The target is a putative pterin-4-alpha-carbinolamine dehydratase.

Target sequence: MEDFEKEIKDLAGWEKVENKLKKDFKFKDFIEAFSFVTRIALISEKMNHHPDITISYNSVHIDLTTHDINSVSKNDIILAGKIEELI

Starting antibody Fv, numbered sequentially along each chain: VH: EVQLVESGGGLVQPGGSLRLSCAASGFTEETGYSNWVRQAPGKGLEWVSYISSSGSSKYYADSVKGRFTISRDNAKNSLYLQMNSLRAEDTAVYYCARESYEWVGGRHFSIMKYWGQGTLVTVSS VL: DIVMTQSPLSLPVTPGEPASISCRSSQSLLSSNGYNYLDWYLQKPGQSPQLLIYLASIRASGVPDRFSGSGSGTDFTLKISRVEAEDVGVYYCMQDYDDYTFGQGTRLEIK

Predicted complex (target, then binder):
């Protein structure tokens, strides 16, 4: 029973939607948004666990899921937490 | 200035239905998780249900699962509880309660902080 | 489900005296993150519940210093160092580890 209900509740602004953990971020400008994405890339490579990232000007949308199980795993929760530390 | 106001309570026969509403006002922050908590006359508090900020995830106490449905309309700042197949043991004051984030030790915690005044539901023959 | 058991269920107290309320959970509320998911609420007569303490020991904003929470794992305590007339009501502990479960409540009354 690994639904991560409590962990997701404590992740401010993250929501579980259709087996993915999602959040939208907004920044002052494109440089800040792209810098944020670059930092996520570094963390993701270190963890060998990669989000789906969409960047539109100053907005960044992030989807986290574990493709092997087509659901949210503990790694998705951990990565979401590490992304929050960048803010 | 922050306010939660429940409505829709009343008297209903066993097997009947009611829909509760909770209107939120005075909040300037992003919408958080919202809850229904009930209290039978002379008894303690019992959590009923909560719903995520977008409405995408819904959770229920076993005592109401399959009979109650929580929903929200963020454009109207409103929370709802559809109660079907009501029983005498559902008689209670129903509170809505909204969660807020606290920053402690480098992380957020979602805490049930804001409460409405409650609305009475009586299920009786 | 996690069962929350409070004691005493009734607590008559003389104003100015300390008060102590115990709360026990059927499972540990200590998360791997090092925090205990245990909150305390006060419901004053005729009012809705109000948050007093969260994460076992952190006072909510606006809560007087005379209230303190302690404990870890399965055993928790709420203390009031000097009870005042405005402290009358029913105190509930609540676990926030797996959904929500409230204790039975402790009715604090002035003698």

Every structure and every effect on binding here is a computational prediction, not a measurement.

## Trial 1: VH S54N and Y59S

Swapping in VH S54N and Y59S is predicted to weaken binding. In the template, the best design so far, these CDR-H2 residues both touch the target: Ser54 hydrogen-bonds to its Glu15, and Tyr59 rests against its Glu5. The mutant has no reliable binding pose, and either change could be responsible.

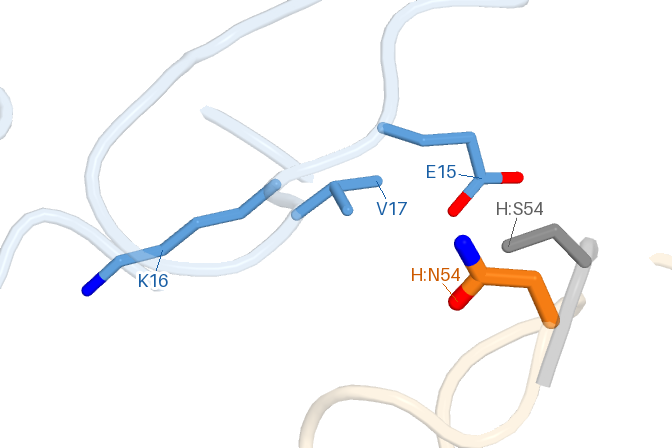
VH S54N near target Glu15, Lys16 and Val17, with the old side chain gray, the new one orange and the target's residues blue. Only one of the repeated predictions is pictured each time, with dashes for its possible hydrogen bonds; the discussion ignores those that don't recur across predictions.

## Trial 2: VH Y50H and H108N

If VH Y50H and H108N are engineered in, the target is expected to find the antibody a looser partner. VH Tyr50 hydrogen-bonds to target Glu5 and lies against Glu5 and Lys9, while VH His108 in CDR-H3 touches target Ala12. A shorter histidine may not cover the tyrosine's reach, but the mutant's placement is too uncertain to tell.

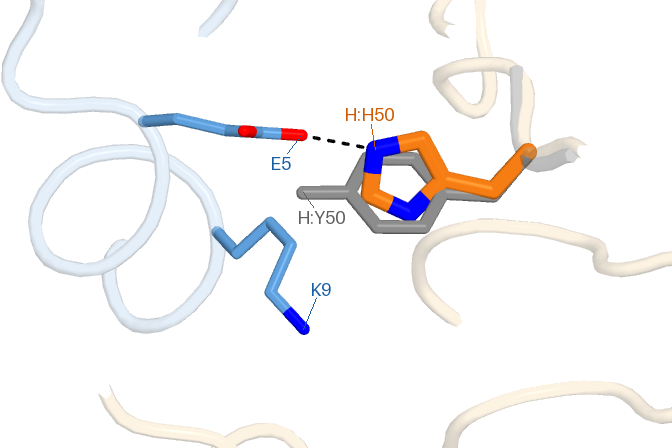
VH Y50H beside target Glu5 and Lys9.

## Trial 3: VH Y50K and VL Y100D

The model suggests that VH Y50K with VL Y100D leaves affinity far lower, with no convincing pose. Both tyrosines meet target Lys9, VH Tyr50 by packing and VL Tyr100 by a hydrogen bond. Removing both rings and putting a positive charge near that lysine plausibly disrupts its surroundings.

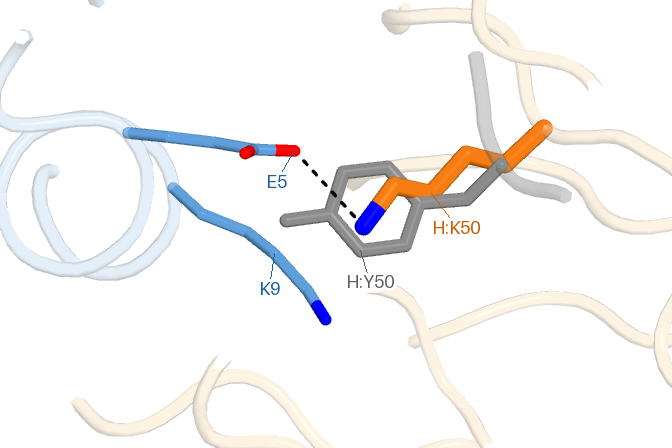
VH Y50K with target Glu5 and Lys9.

## Trial 4: VH S57N

The predicted effect of VH S57N is improved target engagement, and it joins the template. Ser57 in CDR-H2 only grazes target Lys16, whereas the longer asparagine hydrogen-bonds to that strand residue's backbone. This apparently outweighs the loss of a hydrogen bond from VH Ser56 to target Glu15.

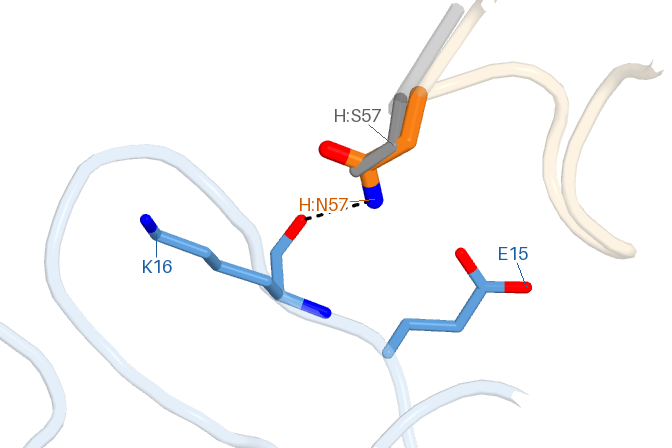
VH S57N next to target Glu15 and Lys16.

## Trial 5: VH Y33W

Swapping in VH Y33W gives a weaker predicted binder. Either ring at this CDR-H1 position lies against target Lys9. VL Asp96 gains packing with target Lys6, but VH Tyr101 loses touch with target Leu11, so the bulkier tryptophan may be nudging its neighbors.

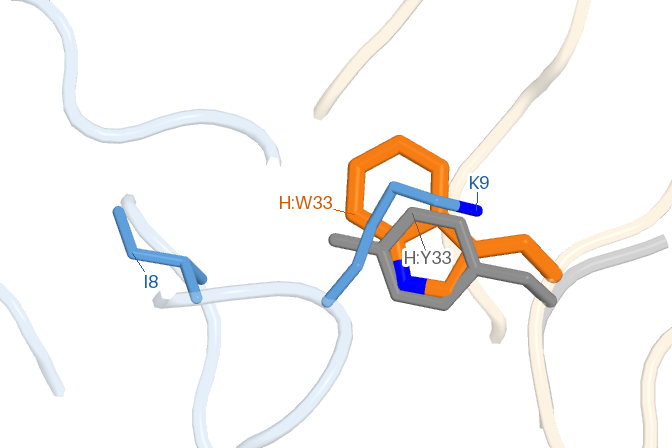
VH Y33W by target Ile8 and Lys9.

## Trial 6: VH E99R

With VH E99R engineered in, the antibody is modelled as a far looser partner. Glu99 in CDR-H3 forms a salt bridge with target Lys9. Arginine would replace that attraction with repulsion, which likely explains why no dependable pose emerges.

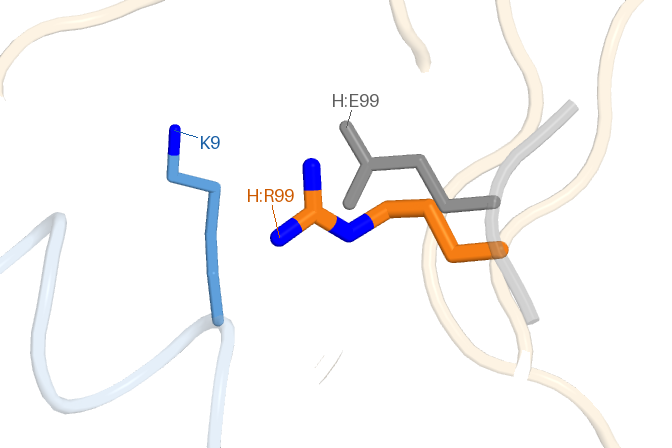
VH E99R and target Lys9.

## Trial 7: VH T31D and VL D96T

The model suggests that VH T31D with VL D96T lowers affinity. Neither residue at VH 31 makes lasting contact with the target. In CDR-L3, Asp96 forms a salt bridge with target Lys6, which threonine merely brushes. VH Tyr101 and Ser110 also lose their packing with target Leu11 and Lys9, respectively. The cost cannot be pinned on one mutation.

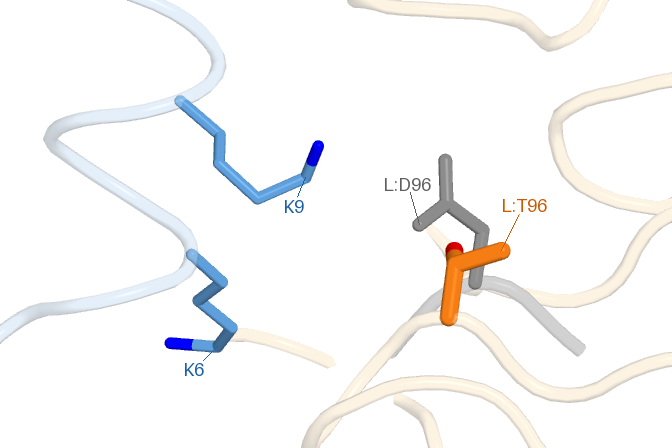
VL D96T near target Lys6 and Lys9.

## Trial 8: VH S54K and E99D

Computed target engagement improves with VH S54K and E99D, and both are carried forward. VH Lys54 gives up serine's side-chain hydrogen bond to target Glu15 but keeps the backbone bond and the packing. Around it, VH Ser56 gains backbone and side-chain hydrogen bonds to Glu15, and VH Ser52 settles against it. The shorter VH Asp99 preserves the salt bridge to target Lys9. A better-seated CDR-H2 may explain the gain, though neither mutation is tested alone.

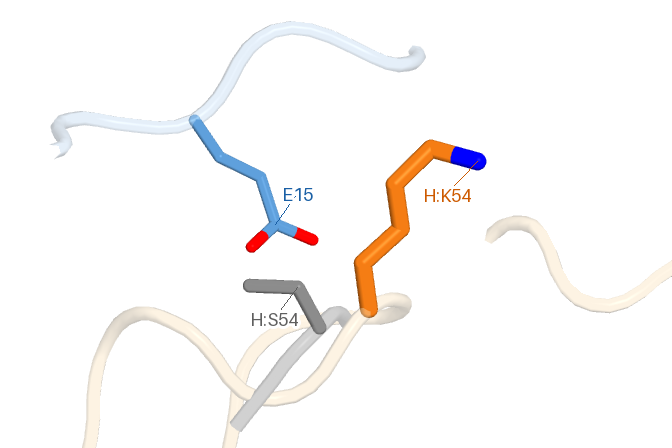
VH S54K beside target Glu15.

## Trial 9: VH H108N

Swapping in VH H108N should leave predicted binding about the same, so the template stays. Histidine rests on target Ala12, while asparagine only skims Asp10 and Ala12. That contact seems dispensable, which points toward Y50H as the problem in trial 2, albeit on an earlier template.

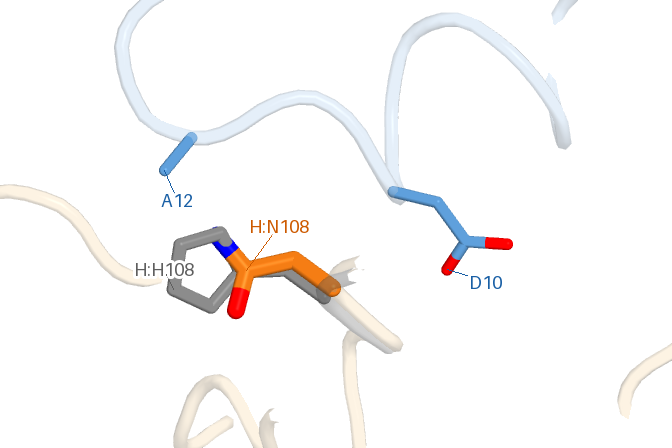
VH H108N near target Asp10 and Ala12.

## Trial 10: VH H108N and VL Y97K

If VH H108N and VL Y97K go in together, the target is expected to find an essentially unchanged partner. VH Asn108 again loosens the contact with target Ala12, and VL 97 hardly reaches target Lys6 as either residue. VH Ser110 and VL Asp96 add contacts with Lys6, and Asp96 bridges to target Lys9, without evident benefit.

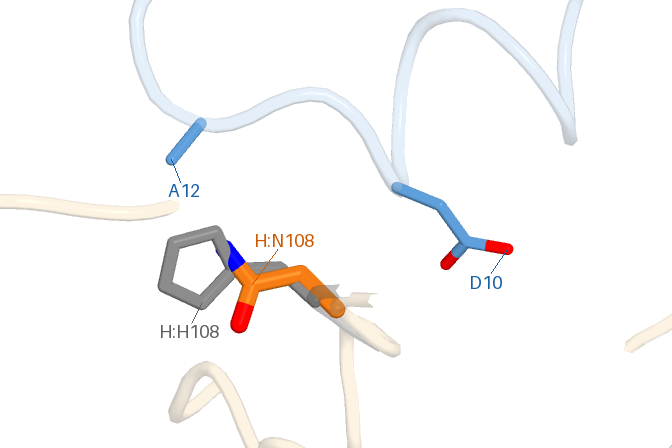
VH H108N with target Asp10 and Ala12.

## Trial 11: VH Y33L and S56E

The model suggests that VH Y33L with S56E reduces affinity. VH Leu33 still touches target Lys9. VH Glu56 keeps the backbone bond to target Glu15 and reaches Val17, but trades serine's side-chain hydrogen bond for a potentially repulsive charge.

Target Lys9 also loses its salt bridge with VH Asp99 and its backbone hydrogen bond with VH Tyr101. VL Asp96 switches its bridge from target Lys6 to Lys9, and VL Tyr97 leans on Lys6, apparently without making up the loss.

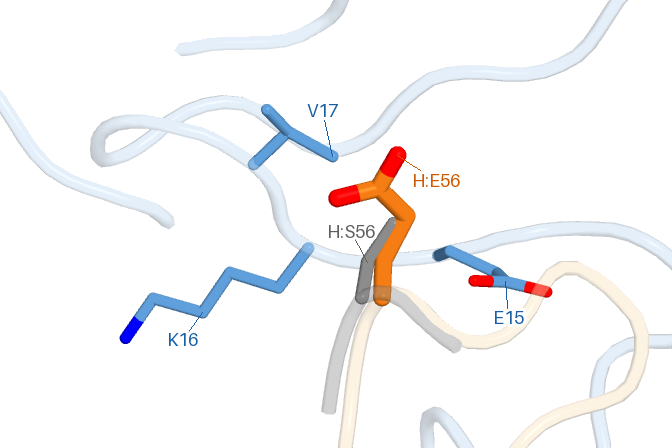
VH S56E alongside target Glu15, Lys16 and Val17.

## Trial 12: VH Y33K and F109V

Predicted engagement drops sharply with VH Y33K and F109V, leaving no trustworthy pose. VH Phe109 has only a glancing contact with target Asp10, whereas VH Tyr33 lies against target Lys9. Placing one lysine beside another is the likelier culprit, though the pair is not separated.

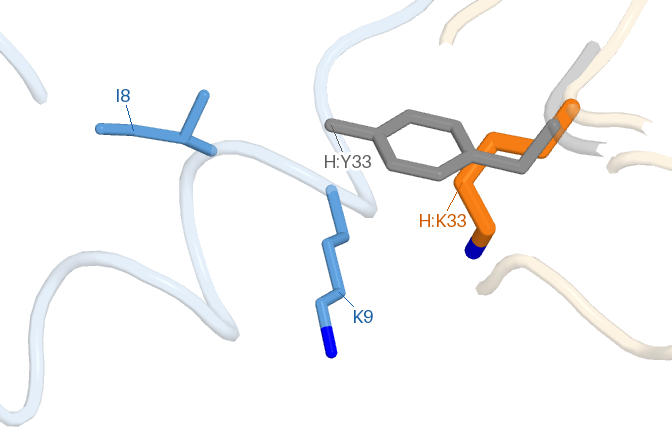
VH Y33K near target Ile8 and Lys9.

## Trial 13: VH H108N and VL D99L

Swapping in VH H108N and VL D99L yields an equally good binder by prediction. VH Asn108 again sits lightly by target Asp10 and Ala12. VL Leu99 removes a negative charge close to target Glu5 but scarcely touches it, and VL Asp96 gains a bridge to target Lys9. The template is unchanged.

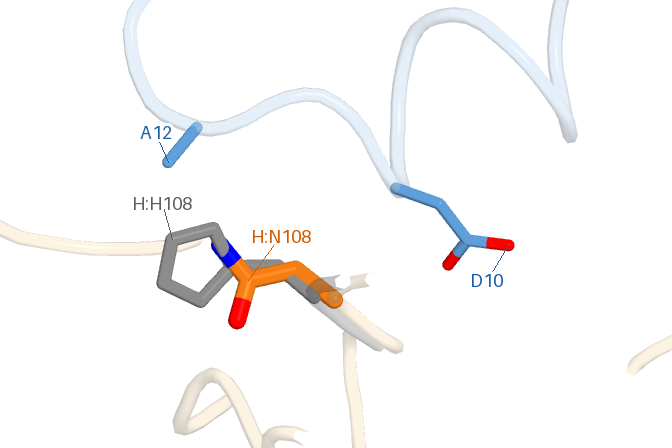
VH H108N beside target Asp10 and Ala12.

## Trial 14: VH F109L and VL Y37F

If VH F109L and VL Y37F are engineered in, the target is predicted to find a tighter partner, and both enter the template. VH Leu109 packs against target Asp10, which phenylalanine only grazed. In CDR-L1, Phe37 still rests on target Lys6 but lacks tyrosine's hydrogen bond to Asp10. VL Asp96 adds a salt bridge to target Lys9, while VH His108 slips off target Ala12.

That extra bridge also appears in trials 10 and 13 without a gain, so a closer fit around Asp10 is the more appealing explanation. The two mutations share the credit.

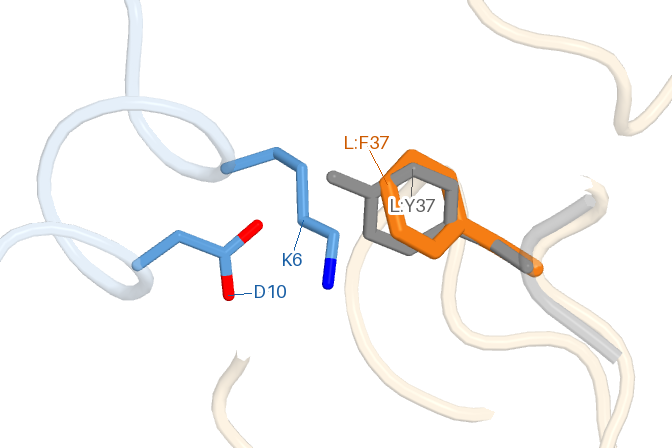
VL Y37F with target Lys6 and Asp10.

## Trial 15: VH S53P and K54G

The model suggests that VH S53P with K54G leaves affinity about where it was, and neither is kept. VH Pro53 forfeits both of serine's hydrogen bonds to target Glu15, while VH Gly54 retains only its backbone bond. VH Ser52 loses its packing there, and VH His108 returns to target Ala12. The contacts do not readily explain this tolerance.

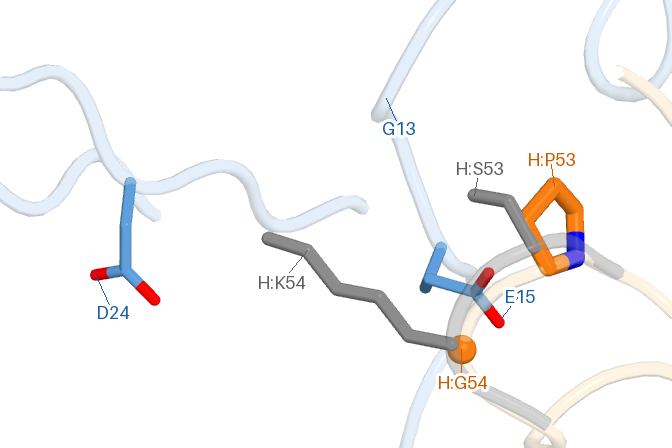
VH S53P and K54G near target Gly13, Glu15 and Asp24.

## Trial 16: VL D99L

Computed engagement with VL D99L alone is comparable to the template's. As in trial 13, a like charge near target Glu5 gives way to a leucine that makes little contact. Any repulsion there seems to cost little, and the aspartate stays.

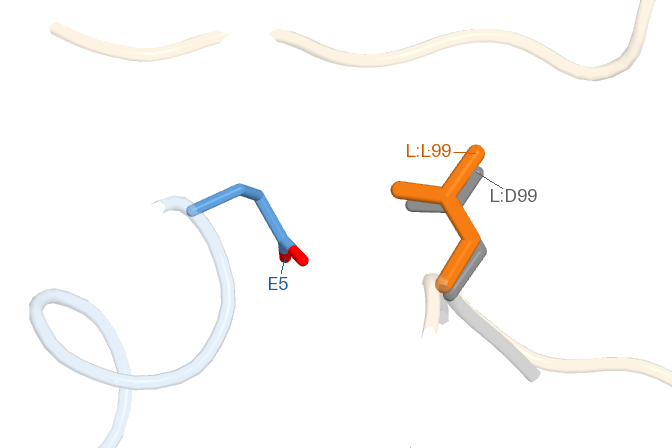
VL D99L next to target Glu5.

## Trial 17: VL D96G

Swapping in VL D96G leaves predicted binding roughly unchanged, and it is not adopted. Glycine loses the salt bridges to target Lys6 and Lys9 and a backbone hydrogen bond to Lys6, and VH Ser110 stops packing against Lys9. These bridges look dispensable here, so trial 7's setback may instead reflect threonine's branched shape, VH T31D or the earlier template.

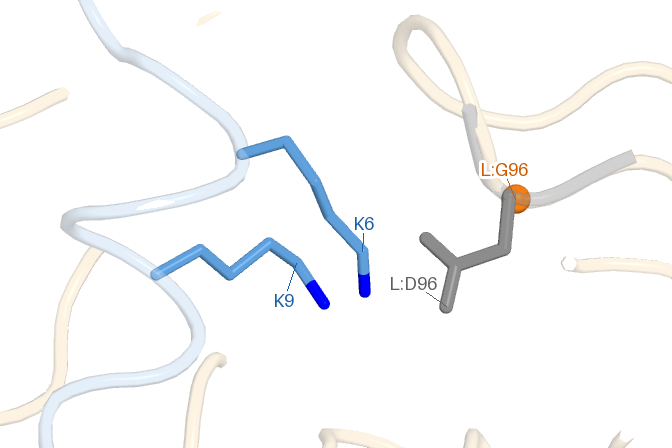
VL D96G beside target Lys6 and Lys9.

## The final design

The best design comes from trial 14 and carries VH S54K, S57N, E99D and F109L, plus VL Y37F. It is predicted to bind far better than the start, with a confidently modelled interface.

Final sequence: VH: EVQLVESGGGLVQPGGSLRLSCAASGFTEETGYSNWVRQAPGKGLEWVSYISSKGSNKYYADSVKGRFTISRDNAKNSLYLQMNSLRAEDTAVYYCARDSYEWVGGRHLSIMKYWGQGTLVTVSS VL: DIVMTQSPLSLPVTPGEPASISCRSSQSLLSSNGYNFLDWYLQKPGQSPQLLIYLASIRASGVPDRFSGSGSGTDFTLKISRVEAEDVGVYYCMQDYDDYTFGQGTRLEIK

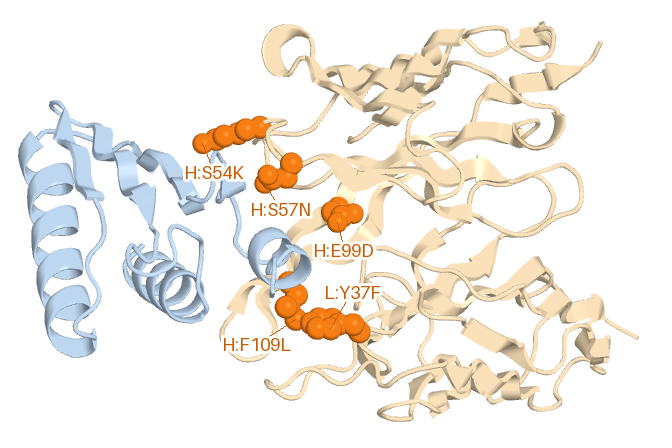
The final complex, with the target pale blue, the binder pale orange and side chains that differ from the start as orange spheres.

## What this target wants

The predictions favor a binder built around the target's helical Lys9, with an acid at VH 99 for the salt bridge and tyrosines at VH 33, VH 50, VH 101 and VL 100 for packing and hydrogen bonds. Every design that replaces Tyr33 or Tyr50 fares worse, though most carry a second mutation.

Along the target's strand, they favor CDR-H2 hydrogen bonds, with serine at VH 56 meeting Glu15 and asparagine at VH 57 reaching the Lys16 backbone. Near target Lys6 and Asp10, they favor the nonpolar pairing of VL Phe37 and VH Leu109. VH 53, 54 and 108 and VL 96, 97 and 99 each tolerate at least one replacement.

Above all, the predictions argue against positive charge at VH 33, 50 or 99, beside target Lys9. Tryptophan at VH 33 is also disfavored, as is, less certainly, an acid at VH 56.